A phenylalanine on a loop is the landmark of this site on the target, a DUF159 family protein from Leucobacter. The binder is a 120-residue nanobody.

Target sequence: MCGTYGFDEVRASRAGQRRVSFTAVDEAACSERLGQWAAALGGTAQITRRKARNLNPLVHEVAGERRVDPGWWWLWLNGAPAPFSAFNSRDDALMRSWRVPFQRRAILPATWYREQGARFGFAGEPFGIAAITSTVPQRDGSPLVTYSMVTRAGVGEAASVLSSRGEARMPLILPESMHDEWLAADRPGDPELVARAVASSESLSRAIVRAEPEPGAARRDRAPALFEL

Starting nanobody: EVQLVESGGGVVQPGGSLRLSCAASGFTVSTSDLYWYRQAAGIERELIAAISTDGSTYYVDSVKGRFTISRDNSENTMYLQMNSLRAEDTGLYYCATSEEDDIFDQDLYWGQGTLVTVSS

A model of the two together, with the target as the first chain:
Amino acid sequence: MCGTYGFDEVRASRAGQRRVSFTAVDEAACSERLGQWAAALGGTAQITRRKARNLNPLVHEVAGERRVDPGWWWLWLNGAPAPFSAFNSRDDALMRSWRVPFQRRAILPATWYREQGARFGFAGEPFGIAAITSTVPQRDGSPLVTYSMVTRAGVGEAASVLSSRGEARMPLILPESMHDEWLAADRPGDPELVARAVASSESLSRAIVRAEPEPGAARRDRAPALFEL
Amino acid sequence: EVQLVESGGGVVQPGGSLRLSCAASGFTVSTSDLYWYRQAAGIERELIAAISTDGSTYYVDSVKGRFTISRDNSENTMYLQMNSLRAEDTGLYYCATSEEDDIFDQDLYWGQGTLVTVSS
């Protein structure tokens, strides 16, 4: 089992530099950090059997300022990795199971995600996936941001991805118009925010397309193991 | 079919203790993550404790140090030992489980709940 999404540097470079537009974040610096991550680390976020493979960029608000920081794709709670599955969090469980991390939200930059052998995206266009976070101090006192991807009911072509119970699921993809509210640290995480985020995601969720693998390529974008410490 | 049945709820004075049980059938507790949730009147259920397959535990701050989650694999049963009970602990207590392999965390399997009332 794995969860996988990424930012395809090759498509961004060849089509002309696409700039990620985030209010109150230096767009050039944000695009540079994403490009460095894509080039240096394979541009792929991956979970295999409760183990994150690398640090991945996320957008969040710190002290009133939007930043692109590295995050670890498995929530830590009470200073330790959550002992239960903590890399995906259902929209309808945010208040029930994830109330504290839901107060500290983030957005994951992506150009694709892959589930159960199927790859989804908007033909290389960047999009943002909703996330919740927990930050813990590392031994040297620097912060480690940990995160879980928020999911929603699957619609459109993404409805082909079924849980073990036969439920269609997909990442909660937020339109740019929702990014300000989702990221705002002074906006409490509550049932209304979840409802607005899910409702705002409907159009993009229905529009995302399943991409067939390129001829002769089964899977190209795996992260090199030597760089995943 | 996955089934969870809670028992052990009741009325207790502040400072007292209760032990809740969650009998499982249709799956094996040793290979599943297990949870206790609490629902006070008028609010949504909230996660209060969890135990993973390797025995690692998690507690929310409001119960840490007072509640202990455990399991008995031979009886296919999970427990919640509740000590130093407070009026704020009053509510319906649910046990729950999820399948380890689901890449998109699916809805939990729930028991029916057992009522705990802490009053003098």

That phenylalanine, target F84, initially lies against binder D33, Y35, L47, A50 and Y58. The nanobody's framework meets target helix residues R96, S97 and R99, while CDR3 reaches target loop residues S164 and R165. Numbering is sequential along each chain and follows no antibody scheme.

All structures and binding effects here are model predictions, and experiments might disagree. Each mutant is made from, and compared with, the incumbent, the best binder so far.

## Mutant 1: E100D

How does E100D, in CDR3, alter the way the binder recognises the target?

Result: Predicted recognition improves, and this mutant becomes the incumbent. Binder E100 only grazes target R50, and the shorter aspartate keeps the charge but has no steady partner. Elsewhere, binder D105 gains a hydrogen bond to target T151, while binder E99 loses one to target S164. The benefit may be indirect, through how the loop settles.

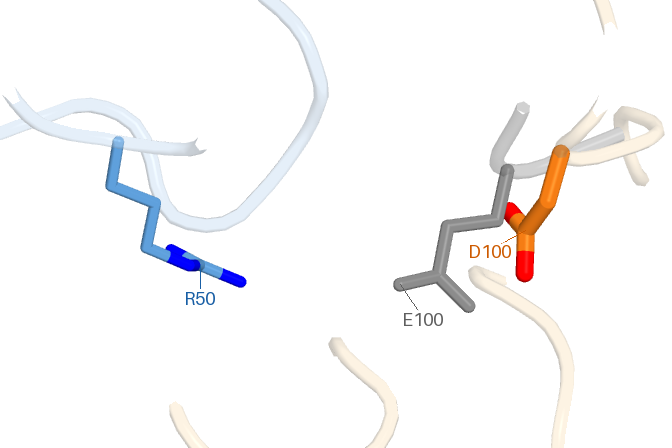
E100D near target R50, with the old side chain gray, the new one orange and target residues blue. Dashes in these pictures mark polar contacts in a single prediction; the discussion ignores those that don't recur across predictions.

## Mutant 2: A50L and Q106Y

Evaluate A50L in CDR2 with Q106Y in CDR3: better binder, worse binder, or equivalent?

Result: A far worse binder is predicted, and the incumbent stays. Binder A50 sits against target F84, while binder Q106 hydrogen-bonds to target S164 and touches target R165. The mutant cannot be placed reliably, so its contacts are unknown. Either larger side chain could crowd the interface, but their effects cannot be separated.

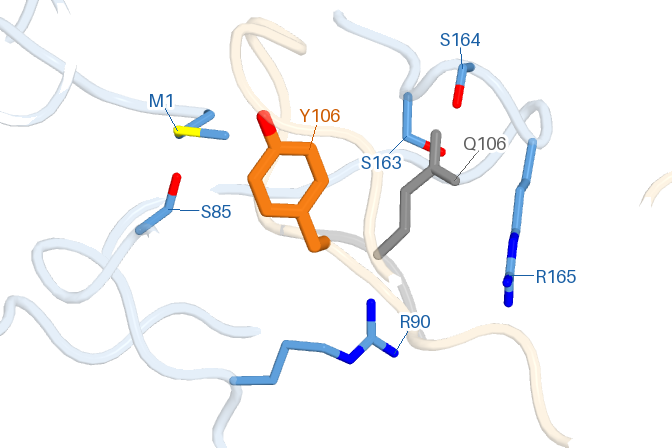
Q106Y with target M1, S85, R90, S163, S164 and R165.

## Mutant 3: D101N and I103Y

How would you characterise the impact of D101N and I103Y, both in CDR3, on the bound state?

Result: The modelled bound state is greatly stabilised, and both changes carry forward. Binder I103 only skims target C2, N88 and E115, whereas the tyrosine rests against target M1 and R165 and hydrogen-bonds to target S164. The pose shifts: binder F104 reaches target F84, and binder E99 forms a salt bridge with target R165, although binder Y35 leaves target F84. Position 101 has no steady contact before or after, but removing its charge may matter, so the credit belongs to the pair.

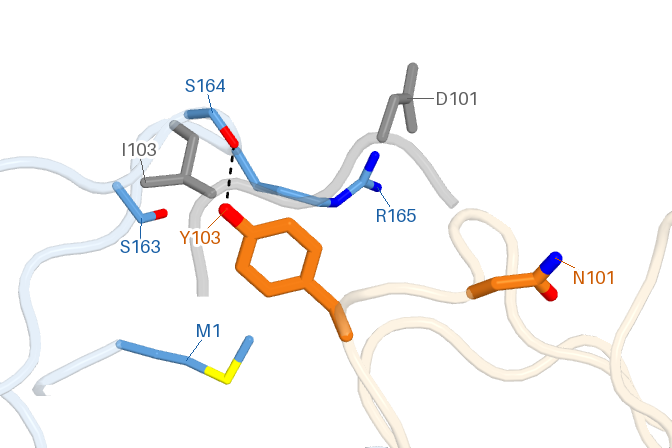
I103Y and D101N with target M1, S163, S164 and R165, the old binder laid onto the new pose.

## Mutant 4: Y58L and D100W

Is this binder improved by Y58L in CDR2 with D100W in CDR3?

Result: It appears not; predicted binding worsens sharply. In the incumbent, Y58 lies across target L77, P83 and F84, and binder D100 touches target R165. No trustworthy pose emerges for the mutant. Losing a broad ring, adding a bulky one to CDR3, or both could be responsible.

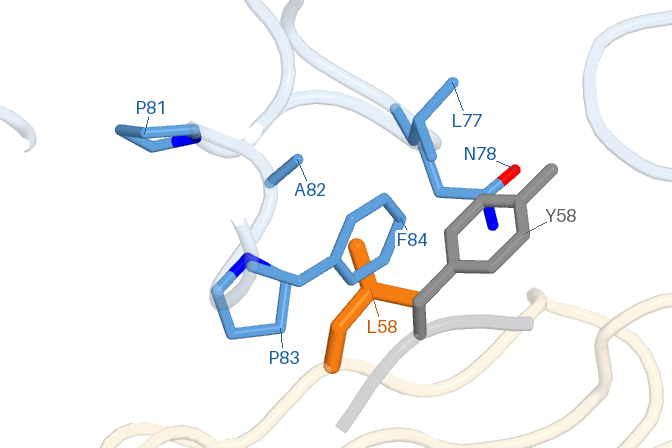
Y58L with target L77, N78, P81, A82, P83 and F84.

## Mutant 5: Y103F

Does the CDR3 mutant Y103F retain less predicted affinity for the target than the incumbent?

Result: Yes, it is predicted to retain far less. Phenylalanine lacks the hydroxyl that lets binder Y103 hydrogen-bond to target S164. The pose shifts, the ring moves to target C2, G3, W73 and E115, and binder F104 leaves target F84 and S97. Since isoleucine occupies much the same spot as phenylalanine, the hydroxyl probably helps select the incumbent's arrangement.

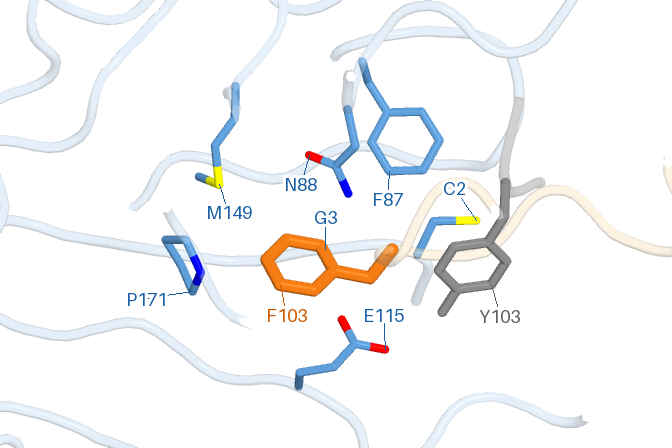
Y103F with target C2, G3, N88 and E115, the old binder laid onto the new pose.

## Mutant 6: S56T

How does S56T, in CDR2, alter recognition of the target?

Result: Predicted recognition is essentially unchanged, so the incumbent keeps serine. Threonine's extra methyl group turns a glancing contact with target P83 into a fuller one, which apparently adds little.

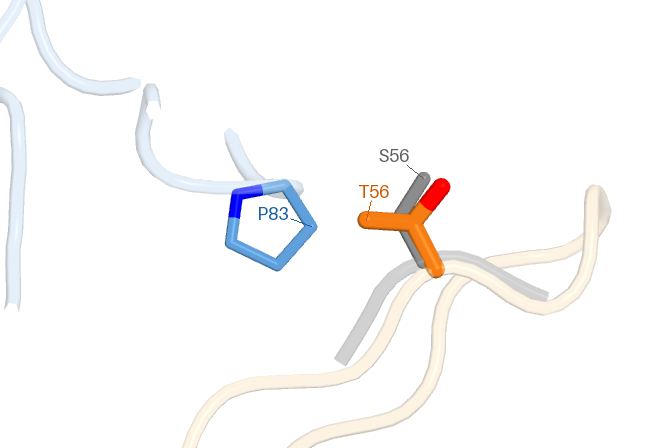
S56T beside target P83.

## Mutant 7: D102N and F104L

Evaluate D102N with F104L, both in CDR3: better binder, worse binder, or equivalent?

Result: A much worse binder, by prediction, and neither change is kept. Binder D102 brushes target M1 and S85, while N102 hydrogen-bonds to that serine through its backbone. Leucine retains the phenylalanine's neighbours, target F84, S97 and W98, but may fit them less well than a flat ring. Binder Y103 also loses its hold on target S164 and R165. Either change could drive the decline.

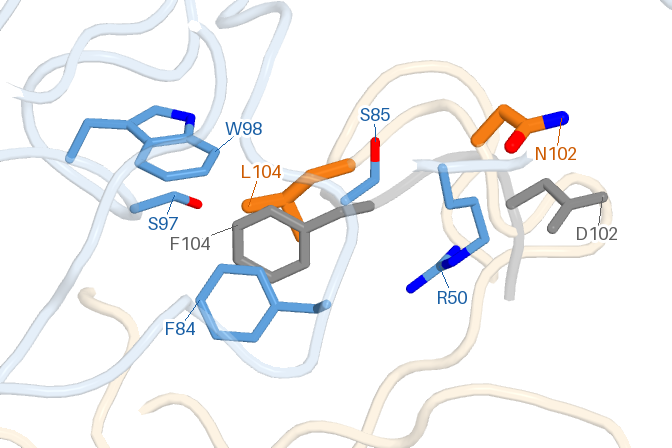
F104L and D102N with target R50, F84, S85, S97 and W98.

## Mutant 8: Y58H

How would you characterise the impact of Y58H, in CDR2, on the bound state?

Result: The computed bound state is strongly destabilised, and tyrosine stays. The mutant yields no dependable pose. Histidine is smaller and more polar, so it plausibly offers poorer cover for the nonpolar patch of target L77, P83 and F84.

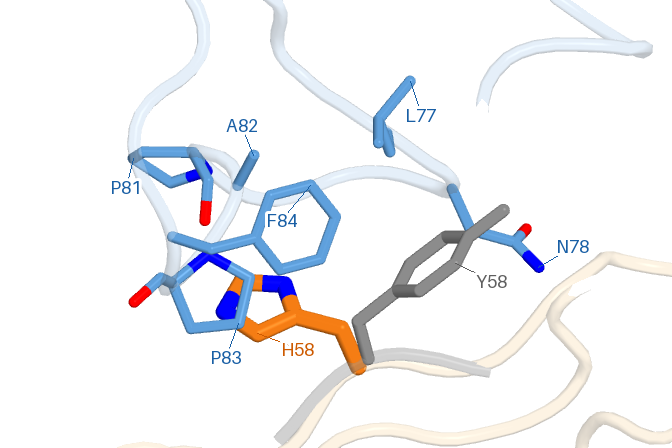
Y58H with target L77, N78, P83 and F84, the mutant laid onto the earlier design's pose.

## Mutant 9: D33N

Is this binder improved by D33N in CDR1?

Result: It appears so; predicted binding improves, making this the incumbent. Binder D33 now only grazes target P83, and asparagine lightly touches target P83 and F84. Binder Y35 also regains its contact with target F84. A neutral amide may be easier to accommodate than a charge beside these nonpolar residues.

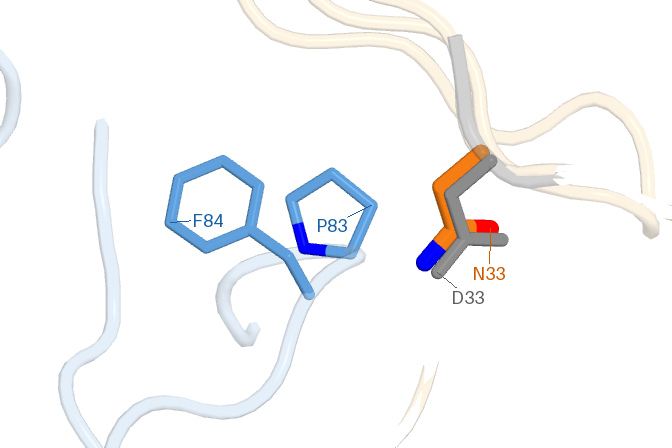
D33N with target P83 and F84.

## Mutant 10: D100I

Does the CDR3 mutant D100I retain less predicted affinity than the incumbent?

Result: Yes, its computed affinity is much lower. Isoleucine leans on target R165, which the aspartate scarcely reaches, but binder Y103 loses contact with that arginine. The branched, nonpolar side chain may disturb a more useful interaction than the one it adds.

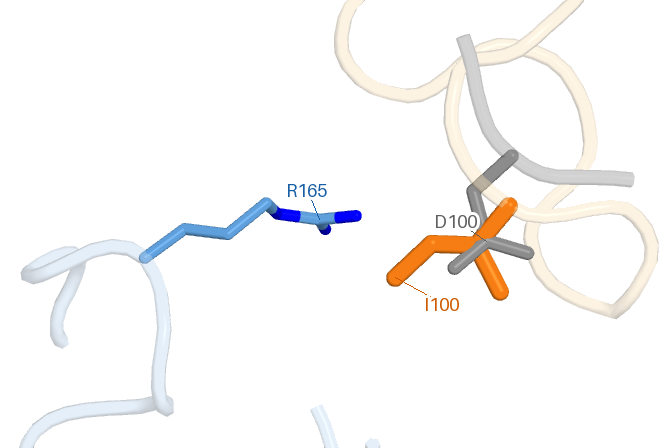
D100I beside target R165.

## Mutant 11: Y35L and T57M

How do Y35L in CDR1 and T57M in CDR2 alter recognition of the target?

Result: Predicted recognition worsens greatly, and both changes are dropped. Binder Y35 touches target F84, whereas leucine finds no steady partner. Binder Y58 also loses target F84, and binder D105 no longer nestles against target S97. Position 57 skims target P83 with either side chain. The contacts point toward the lost ring, without clearing T57M.

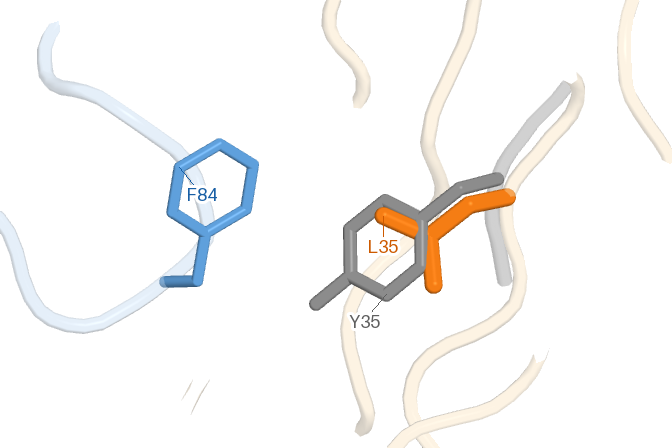
Y35L beside target F84.

## Mutant 12: F104Y

Evaluate F104Y in CDR3: better binder, worse binder, or equivalent?

Result: The prediction is a far worse binder, so phenylalanine stays. Tyrosine keeps the contacts with target F84, S97 and W98 and adds a hydrogen bond to the backbone of target S97. These contacts do not explain the loss. Possibly, stripping water from the hydroxyl costs more than the bond repays.

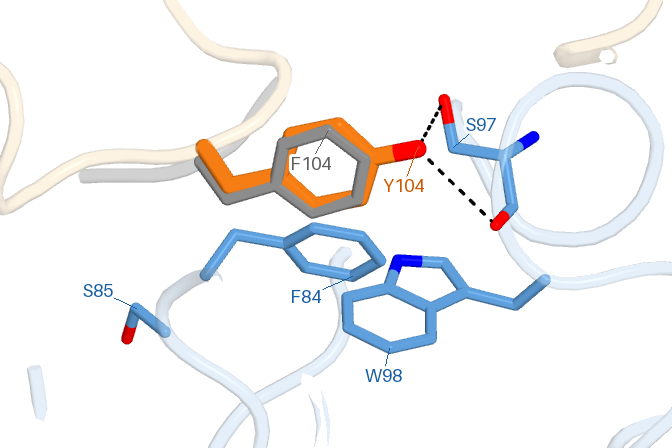
F104Y with target F84, S85, S97 and W98.

## Mutant 13: Y35W

How would you characterise the impact of Y35W, in CDR1, on the bound state?

Result: The modelled bound state is severely destabilised, and the incumbent stands. Tyrosine sits against target F84, but the larger tryptophan hardly meets it. As leucine also misses this contact, shape seems to matter more than hydrophobicity alone.

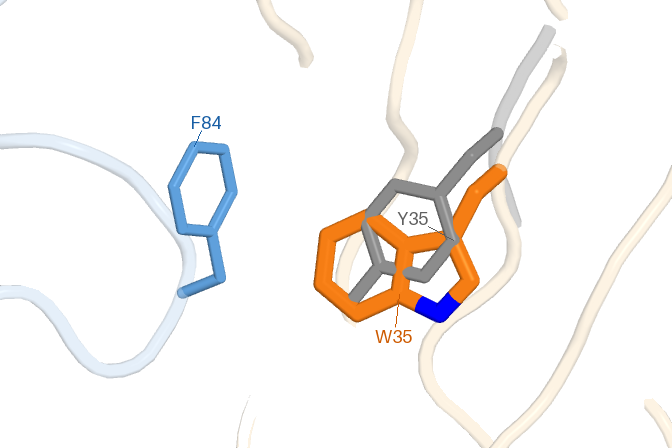
Y35W beside target F84.

## Mutant 14: S52D and F104V

Is this binder improved by S52D in CDR2 with F104V in CDR3?

Result: It appears not; predicted binding falls steeply. Binder position 52 still touches target P83, but now brings a charge to that nonpolar ring. Valine keeps target F84 and W98 but no longer reaches target S97. Binder D105 also loses its salt bridge to target R96 and its hydrogen bond to target S97. Both changes may contribute.

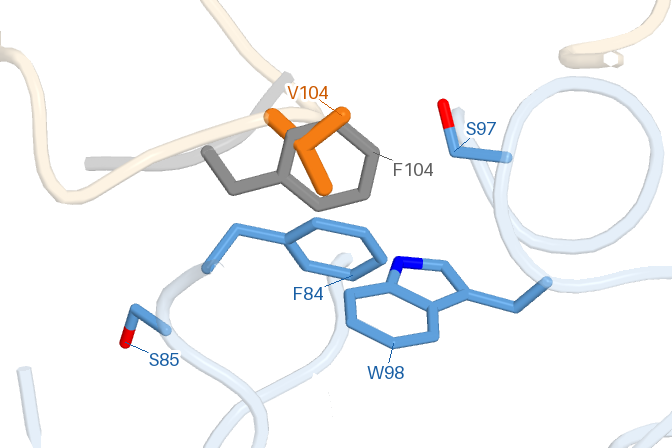
F104V with target F84, S85, S97 and W98.

## What the predictions favor

The best design carries D33N, E100D, D101N and I103Y, and is predicted to bind far better than the start, with a confidently modelled interface.

Final nanobody: EVQLVESGGGVVQPGGSLRLSCAASGFTVSTSNLYWYRQAAGIERELIAAISTDGSTYYVDSVKGRFTISRDNSENTMYLQMNSLRAEDTGLYYCATSEDNDYFDQDLYWGQGTLVTVSS

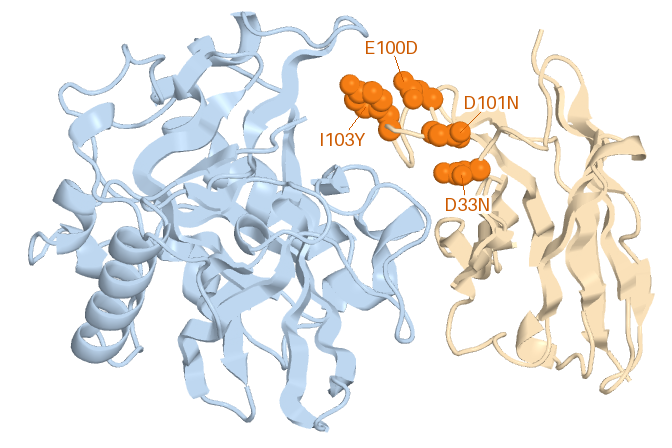
The final complex, with the target pale blue, the binder pale orange and side chains that differ from the start as orange spheres.

The predictions favor closely fitted aromatic rings around target F84: tyrosine at binder positions 35 and 58, and phenylalanine at 104. Small binder residues A50 and S52 complete this patch, though neither is tested alone. In CDR3, they favor aspartate at 100 and tyrosine at 103, which lies against target M1 and R165, although its hydrogen bond to target S164 is absent from the final model. At binder position 33, neutral asparagine is preferred to aspartate.

Salt bridges surround this core: binder E44 and D105 pair with target R96, binder E46 with target R99, and binder E99 and D107 with target R165. Acidic side chains look suitable there, but no mutant tests them.

The predictions argue against resizing the rings around target F84, adding a hydroxyl at binder position 104, removing the one at 103, or placing nonpolar bulk at 100, even when the change brings a new contact.